Reading a nanobody interface with very short patch repair endonuclease

The surface this nanobody covers on very short patch repair endonuclease, a DNA repair enzyme, is a patchwork of loops, helices and strands bearing aromatic, polar and charged side chains. All structures and binding effects described here come from computation rather than measurement.

Target sequence: MDKFSSEKRSLIMSKISGKETKPEILVRKYLFAHGFRYRKNVKDLPGKPDIVLPKYKTIIFVNGCFWHGHENCKKATLPATNTEFWREKISGNIIRDKENTQKFTKMGFKVITIWQCELVHKEREDSLNNLIKRIKP

Starting nanobody: QVQLVESGGGLVQAGGSLRLSCAASGSDISDNASGWYRQAPGKQRELVAAIEDKGSAFYADSVKGRFTLSRDNAKNTVYLQMNSLKPEDTAVYYCNVKDGEEYWGQGTQVTVSS

Predicted structure:
Amino acid sequence: MDKFSSEKRSLIMSKISGKETKPEILVRKYLFAHGFRYRKNVKDLPGKPDIVLPKYKTIIFVNGCFWHGHENCKKATLPATNTEFWREKISGNIIRDKENTQKFTKMGFKVITIWQCELVHKEREDSLNNLIKRIKP
Amino acid sequence: QVQLVESGGGLVQAGGSLRLSCAASGSDISDNASGWYRQAPGKQRELVAAIEDKGSAFYADSVKGRFTLSRDNAKNTVYLQMNSLKPEDTAVYYCNVKDGEEYWGQGTQVTVSS
């Protein structure tokens, strides 16, 4: 349930948005500020998810756009050098991501992916607010 | 404006070691794919090593076990530790960052004598 005013959300963002804050840390801090209890970097599960919310049966992946092949994203265009190698590498990652999502879905989990480009400074507050709504509709 | 400055190249005997550095500005290496390519005379530029957004590294088969890629996010710098160097490692080494576009440094020469 989103009970925070826009002023409260802006204050939270100002406290967690450091210049050097990595996307996954930003997401975890935003969730903590909204009262969520999570497990991080769970290496025993398929795909080693970045964030697990057991109470909400929710898995969150925070993906780099290039490495995970984000569709229609400028950060995910294939390099001009060694293009076929990179096509195969990125395609393999995409397949693995789909397989891991399917495994979690069979386990009854909701799987949410947040992309690097959705967390750039200008976009982060809206993206993180939408994330909260996707966890608790 | 993205700028990449390589350093650490030089002449070394086979079996020796060198450490290359790439200082980046205008792009945050912690958020972007980065790594090293090399180009020997008369050959195409080839991938040597790349580091992903979560810190895992990939290496070309020809350098696996001998080269180690790392980064220092506070200095916005990528490093390539090159051990057990061979004459076939002789090339110009280029730092690469992919932040919407590909960006390249000017290159640093590595020469491995037999």
């Amino acid at each position: 349930m989103d009970k925070f005013s826009s002023e409260k959300r802006s204050l939270i963002m100002s406290k967690i948005s450091g210049k050097e804050t990595k996307p996954e840390i930003l997401v975890r801090k935003y969730l903590f500020a909204h009262g969520f209890r999570y497990r991080k970097n769970v290496k025993d599960l398929p795909g080693k998810p970045d964030i697990v919310l057991p109470k909400y049966k929710t898995i969150i992946f925070v993906n780099g756009c290039f490495w995970h092949g984000h569709e229609n994203c400028k950060k995910a265009t294939l390099p001009a050098t060694n293009t076929e190698f990179w096509r195969e590498k990125i395609s393999g990652n995409i397949i693995r991501d789909k397989e891991n999502t399917q495994k979690f879905t069979k386990m009854g989990f909701k799987v949410i992916t947040i992309w690097q480009c959705e967390l750039v400074h200008k976009e982060r507050e809206d993206s993180l607010n939408n994330l909260i709504k996707r966890i608790k509709p | 404006q993205v700028q990449l400055v390589e350093s650490g190249g030089g002449l070394v005997q086979a079996g020796g070691s060198l450490r290359l550095s790439c200082a980046a500005s205008g792009s945050d290496i912690s958020d972007n794919a980065s790594g090293w390519y090399r180009q020997a005379p008369g050959k195409q530029r080839e991938l040597v090593a790349a580091i992903e957004d979560k810190g895992s590294a990939f290496y070309a088969d020809s350098v696996k076990g001998r080269f180690t890629l790392s980064r220092d996010n506070a200095k916005n710098t990528v490093y390539l530790q090159m051990n057990s160097l061979k004459p076939e490692d002789t090339a110009v080494y280029y730092c690469n960052v992919k932040d919407g576009e590909e960006y390249w440094g000017q290159g640093t020469q590595v020469t491995v004598s037999s």

Residues are numbered sequentially along each chain, not by an antibody scheme. Mutations are always in the binder, and each trial is compared with the current lead, at first the starting nanobody.

In CDR1, D31 makes a backbone hydrogen bond to the target's Q116, and in CDR2, F58 rests on the target's F85. Is D31F+F58V expected to increase affinity? Yes, a large increase is expected, and this becomes the current lead. F31 keeps the bond and lies against the target's P23, Q116 and L119, while V58 meets its W67, F85, W86 and K89. Both plausibly bury more nonpolar surface, though their contributions cannot be separated.

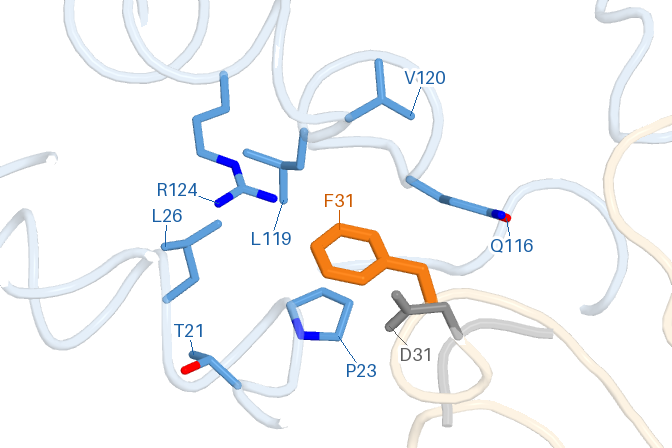
D31F near the target's P23, Q116 and L119, with the old side chain gray, the new one orange and target residues blue. In every panel, a dashed line is a polar contact in that particular model; the text goes by what most predictions agree on, which may be fewer bonds.

In CDR2, D53 touches the target's P23 near the like-charged E24, and S56 grazes its W67. How does D53N+S56H compare with the current lead? Its predicted affinity is a close match, so the lead stands. Both new side chains make only glancing contact, and removing the charge clash brings no evident gain.

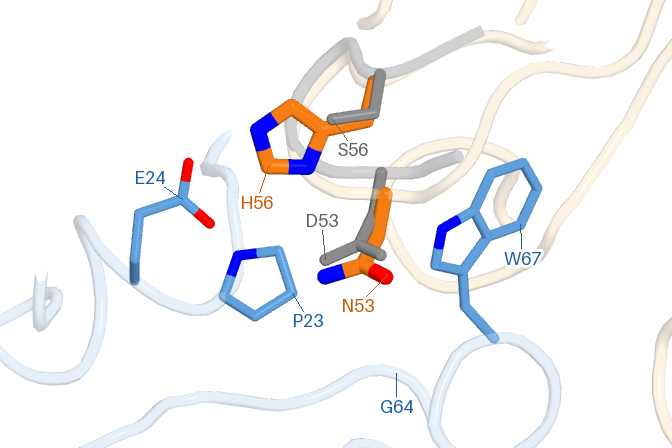
D53N+S56H with the target's P23, E24, G64 and W67.

The binder's A50, in CDR2, touches the target's W86, and D53 sits by its P23. K54 forms a salt bridge with the target's D50 and a hydrogen bond to its V62 backbone. Would A50W+D53W+K54N lose grip? Yes, the modelled grip loosens. Both tryptophans reach more target residues, but N54 makes neither of the lysine's bonds. Losing that anchor, or crowding by the large rings, may outweigh the added contact.

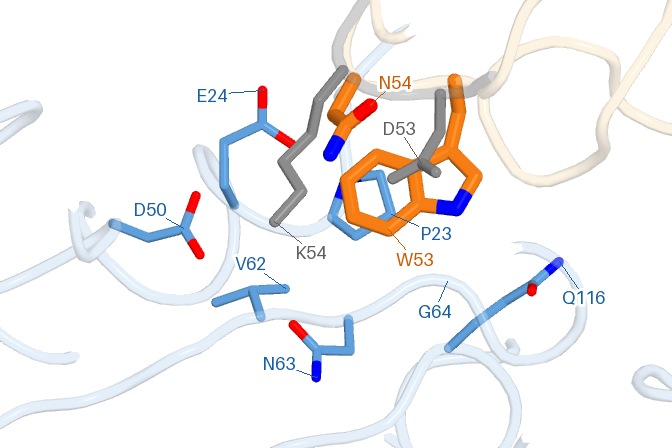
D53W+K54N with the target's P23, E24, D50, V62, N63 and G64.

E52 in CDR2 leans on the target's W67, while K54 bonds to its D50 and V62. Does E52L+K54I lose affinity? Yes, a loss is predicted. Both new residues touch W67, but the binder shifts, giving up the bonds of K54 and hydrogen bonds to the target's Q116 and W86. Nonpolar contact seems a poor substitute for this polar network.

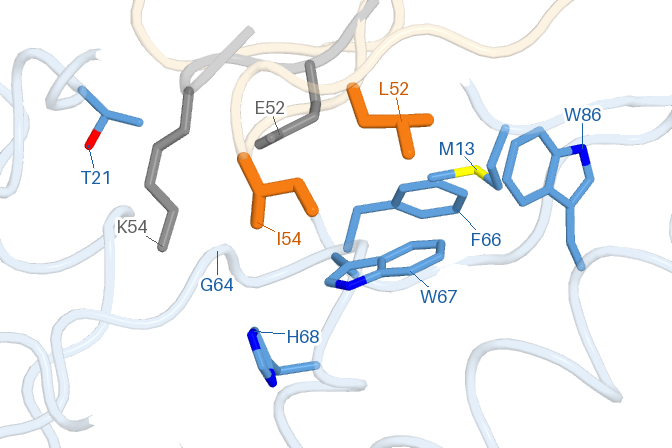
E52L+K54I with the target's M13, W67 and W86, the old binder laid onto the new pose.

Again D53 lies near the target's P23 and E24, and K54 bonds to its D50 and V62. Is D53N+K54H expected to increase affinity? No, little change is expected, and the lead stays. H54 hydrogen-bonds to both of the lysine's partners, suggesting that a suitable donor can stand in for the salt bridge.

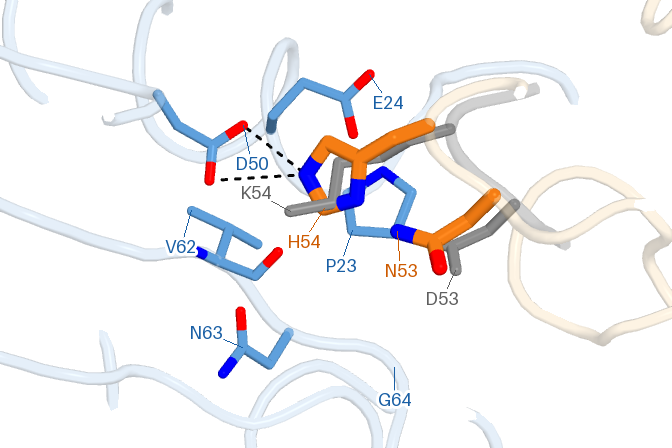
D53N+K54H with the target's P23, E24, D50 and V62.

S30 in CDR1 skims the target's K19 to P23. E102 in CDR3 touches the target's P79 and bonds to its A80 backbone. Where does S30A+E102K stand against the current lead? It falls short in predicted affinity. K102 bonds to the target's T81 instead, and the framework's Y37 loses contact with that threonine. The charge reversal may unsettle this edge, but S30A could also contribute.

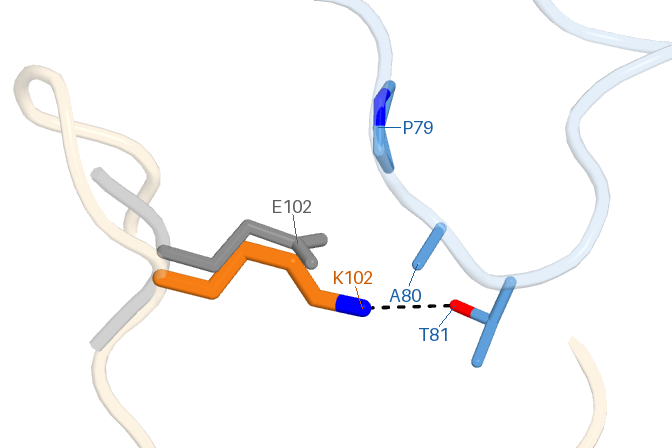
E102K with the target's P79, A80 and T81.

S30 has only that light contact, while N32 in CDR1 hydrogen-bonds to the target's Q116. Would S30T+N32S loosen the grip? No, the predicted grip is about the same, leaving the lead in place. T30 has no lasting contact, and S32 makes a backbone bond to the target's W67. Gains and losses elsewhere may cancel.

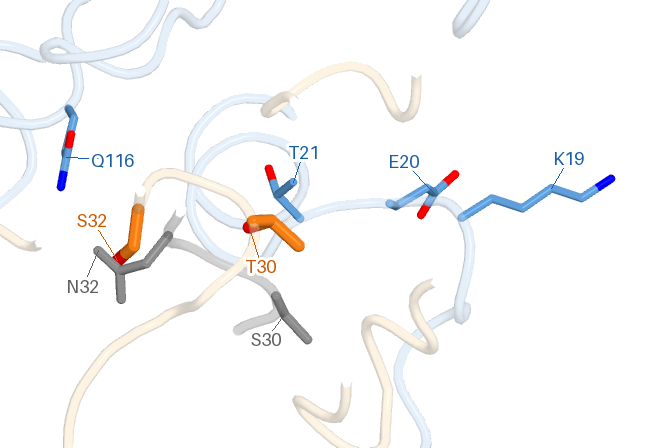
S30T+N32S with the target's K19, E20, T21 and Q116.

S30 and D53 both lie near the target's P23, and G100 in CDR3 makes a backbone bond to its T77. Does S30G+D53L+G100P lose affinity? No, computed affinity is roughly preserved, and the lead is unchanged. L53 touches the target's P23 and G64, and P100 trades the bond for contact with its K74 and K75, apparently an even exchange overall.

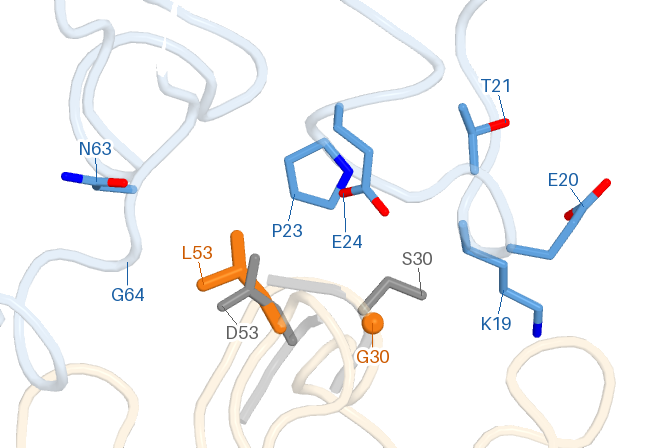
S30G+D53L with the target's E20, T21, P23, E24 and G64.

F31 lies against the target's P23, Q116 and L119, and V58 against its W67, F85, W86 and K89. Is F31I+V58M expected to raise affinity? No, a decrease is expected. The binder shifts, I31 finds no stable contact, and M58 keeps the aromatic neighbours but loses K89. Shape probably matters here, since both replacements are still hydrophobic.

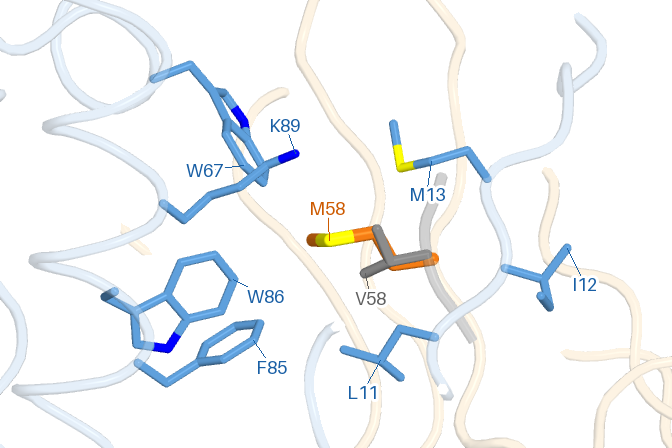
V58M with the target's W67, F85, W86 and K89, the old binder laid onto the new pose.

N32 bonds to the target's Q116, A33 in CDR1 touches its F66, and D53 sits by its P23 and E24. How does N32Y+A33E+D53F compare? It outperforms the current lead in predicted affinity and replaces it. F53 spreads across the target's P23, V62, N63, G64 and Q116. E33 meets the target's W67, F31 gains its V120, and Y32 makes only light contact. The ring filling space beside P23 is a plausible cause, though no variant isolates it.

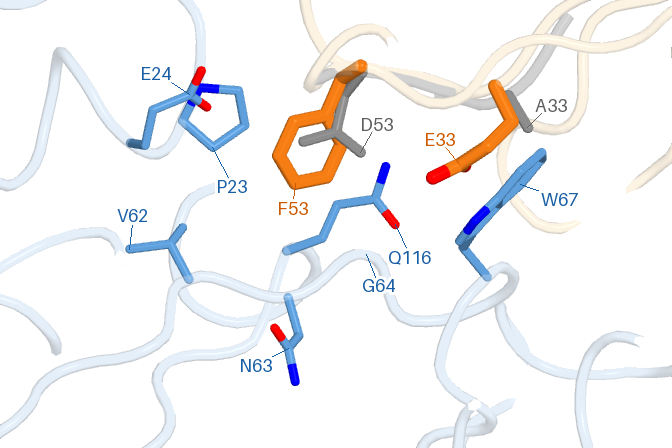
A33E+D53F with the target's P23, V62, N63, G64, W67 and Q116.

F31 now contacts the target's P23, Q116, L119 and V120, and E33 its W67. Would F31D+E33Q lose grip? Yes, a looser grip is predicted. The binder shifts, Q33 touches the target's F66, and D31 retains only the backbone bond to Q116. A small charged group is probably ill suited to the patch the ring covered.

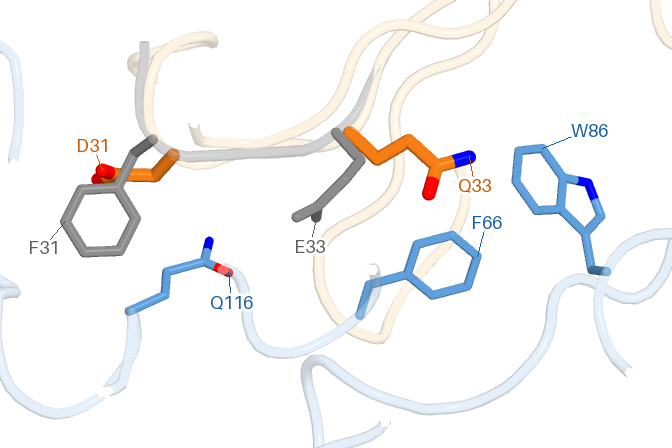
F31D+E33Q with the target's F66, W86 and Q116, the old binder laid onto the new pose.

Y32 brushes the target's K75, Q116 and V120, while F53 covers its P23, V62 to G64 and Q116. Does Y32Q+F53Y lose affinity? Yes, the model predicts a loss. Y53 bonds to the V62 backbone but leaves Q116, and F31 loses Q116 and V120. The added hydroxyl, or the missing ring at position 32, may disturb how these neighbours fit together.

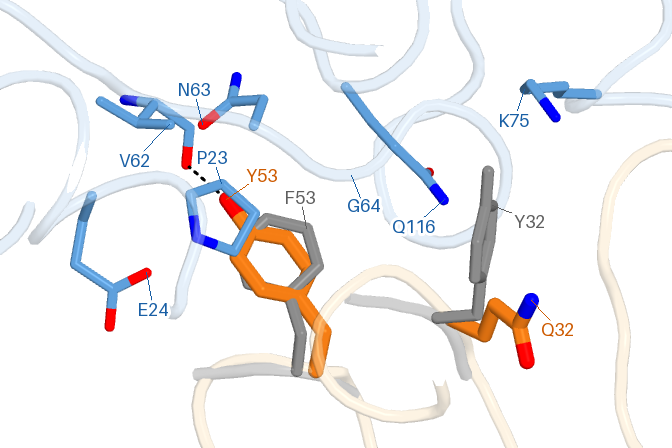
Y32Q+F53Y with the target's P23, V62, N63, G64 and Q116.

E52 touches the target's W67, V58 sits among its W67, F85, W86 and K89, and E102 skirts its P79 to T81. Is E52S+V58T+E102D expected to increase affinity? No, a large decrease is expected. S52 keeps W67, but T58 loses W86 and K89, and F31 again loses Q116 and V120. Threonine resembles valine in shape, so its hydroxyl may be unwelcome among the rings, although the other mutations could share the blame.

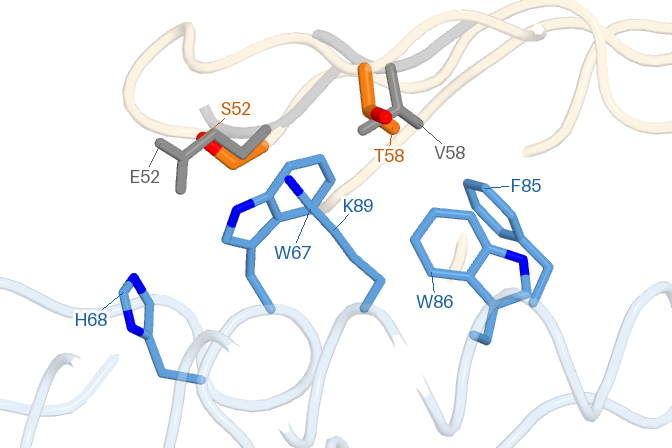
E52S+V58T with the target's W67, F85, W86 and K89.

The binder's A50 touches the target's W67 and W86, as does V58, which also reaches its F85 and K89. How does A50L+V58D measure up to the current lead? It falls far short in predicted affinity. L50 trades the target's W86 for F66, and D58 loses F85 while forming a salt bridge with K89. That bridge probably cannot repay placing a charge among aromatic rings, and leucine may add crowding.

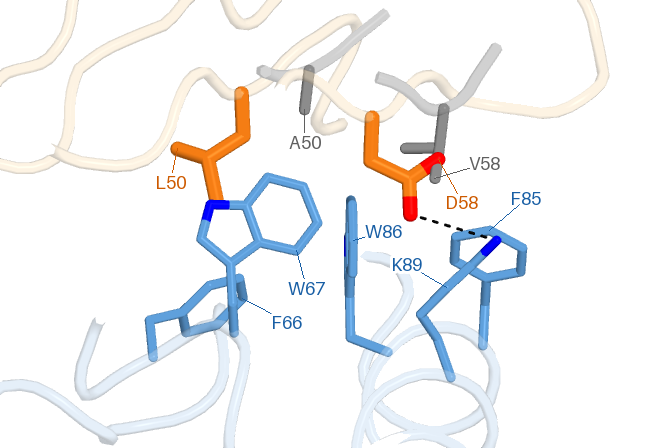
A50L+V58D with the target's F66, W67, F85, W86 and K89.

S30 now rests on the target's E20, and F53 spans its P23, V62 to G64 and Q116. Would S30I+F53H lose grip? Yes, the computed grip weakens. I30 makes no lasting contact, H53 keeps only P23 and a bond to the V62 backbone, and F31 loses the target's Q116, L119 and V120. As with tyrosine, a more polar ring seems to fit less well.

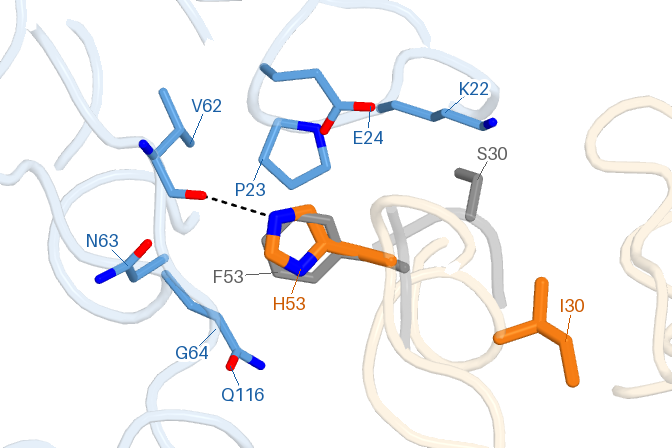
S30I+F53H with the target's K22, P23, V62, G64 and Q116.

E52 leans on the target's W67, which S56 only grazes. Does E52D+S56N lose affinity? No, it is predicted to gain affinity and becomes the current lead. D52 and N56 touch W67 much as their predecessors did, so these contacts do not explain the gain.

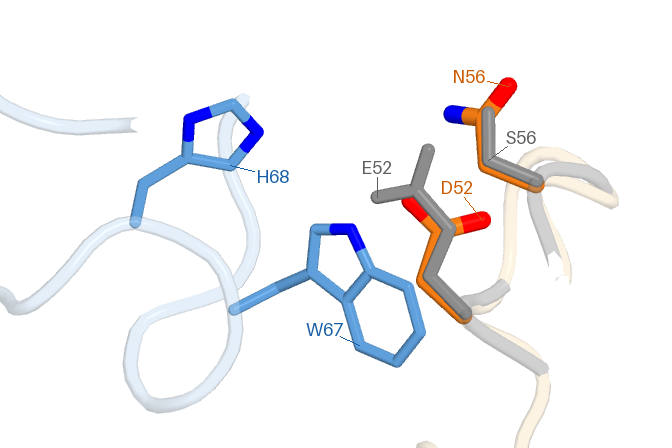
E52D+S56N with the target's W67 and H68.

The best design overall carries D31F+N32Y+A33E+E52D+D53F+S56N+F58V. Its interface is modelled with confidence, and its predicted binding is far better than that of the starting nanobody.

Final nanobody: QVQLVESGGGLVQAGGSLRLSCAASGSDISFYESGWYRQAPGKQRELVAAIDFKGNAVYADSVKGRFTLSRDNAKNTVYLQMNSLKPEDTAVYYCNVKDGEEYWGQGTQVTVSS

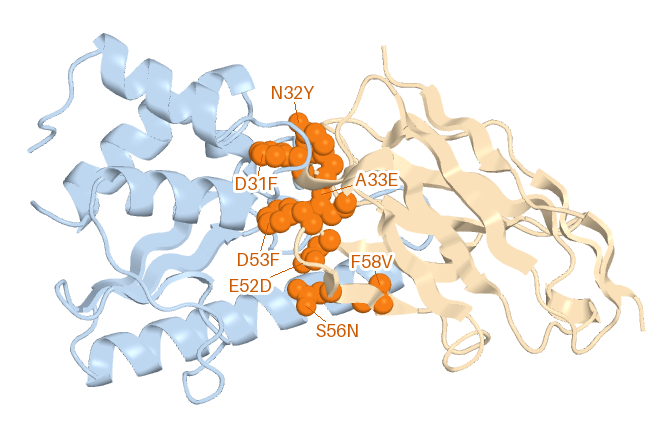
The whole final complex, with the target pale blue, the binder pale orange and side chains that differ from the start as orange spheres.

Although mutations were always tested in groups, the predictions favor a consistent pattern. They favor phenylalanine at binder position 31, against the target's P23, Q116, L119 and V120, and at 53, against its P23 and V62 to G64. Position 58 suits a compact nonpolar valine among the target's W67, F85 and W86, with a small alanine at 50. Position 54 suits a donor, lysine or histidine, that reaches the target's D50 and V62 backbone.

The favored design also has Y32, E33, D52 and N56, whose individual roles are uncertain. Its framework residues Y37 and L47 hold the target's T81, N82, F85 and W86, but were never varied. The predictions argue against polar or charged groups at 58, bulk at 50, more polar rings at 53, and giving up either the ring at 31 or the bonds at 54.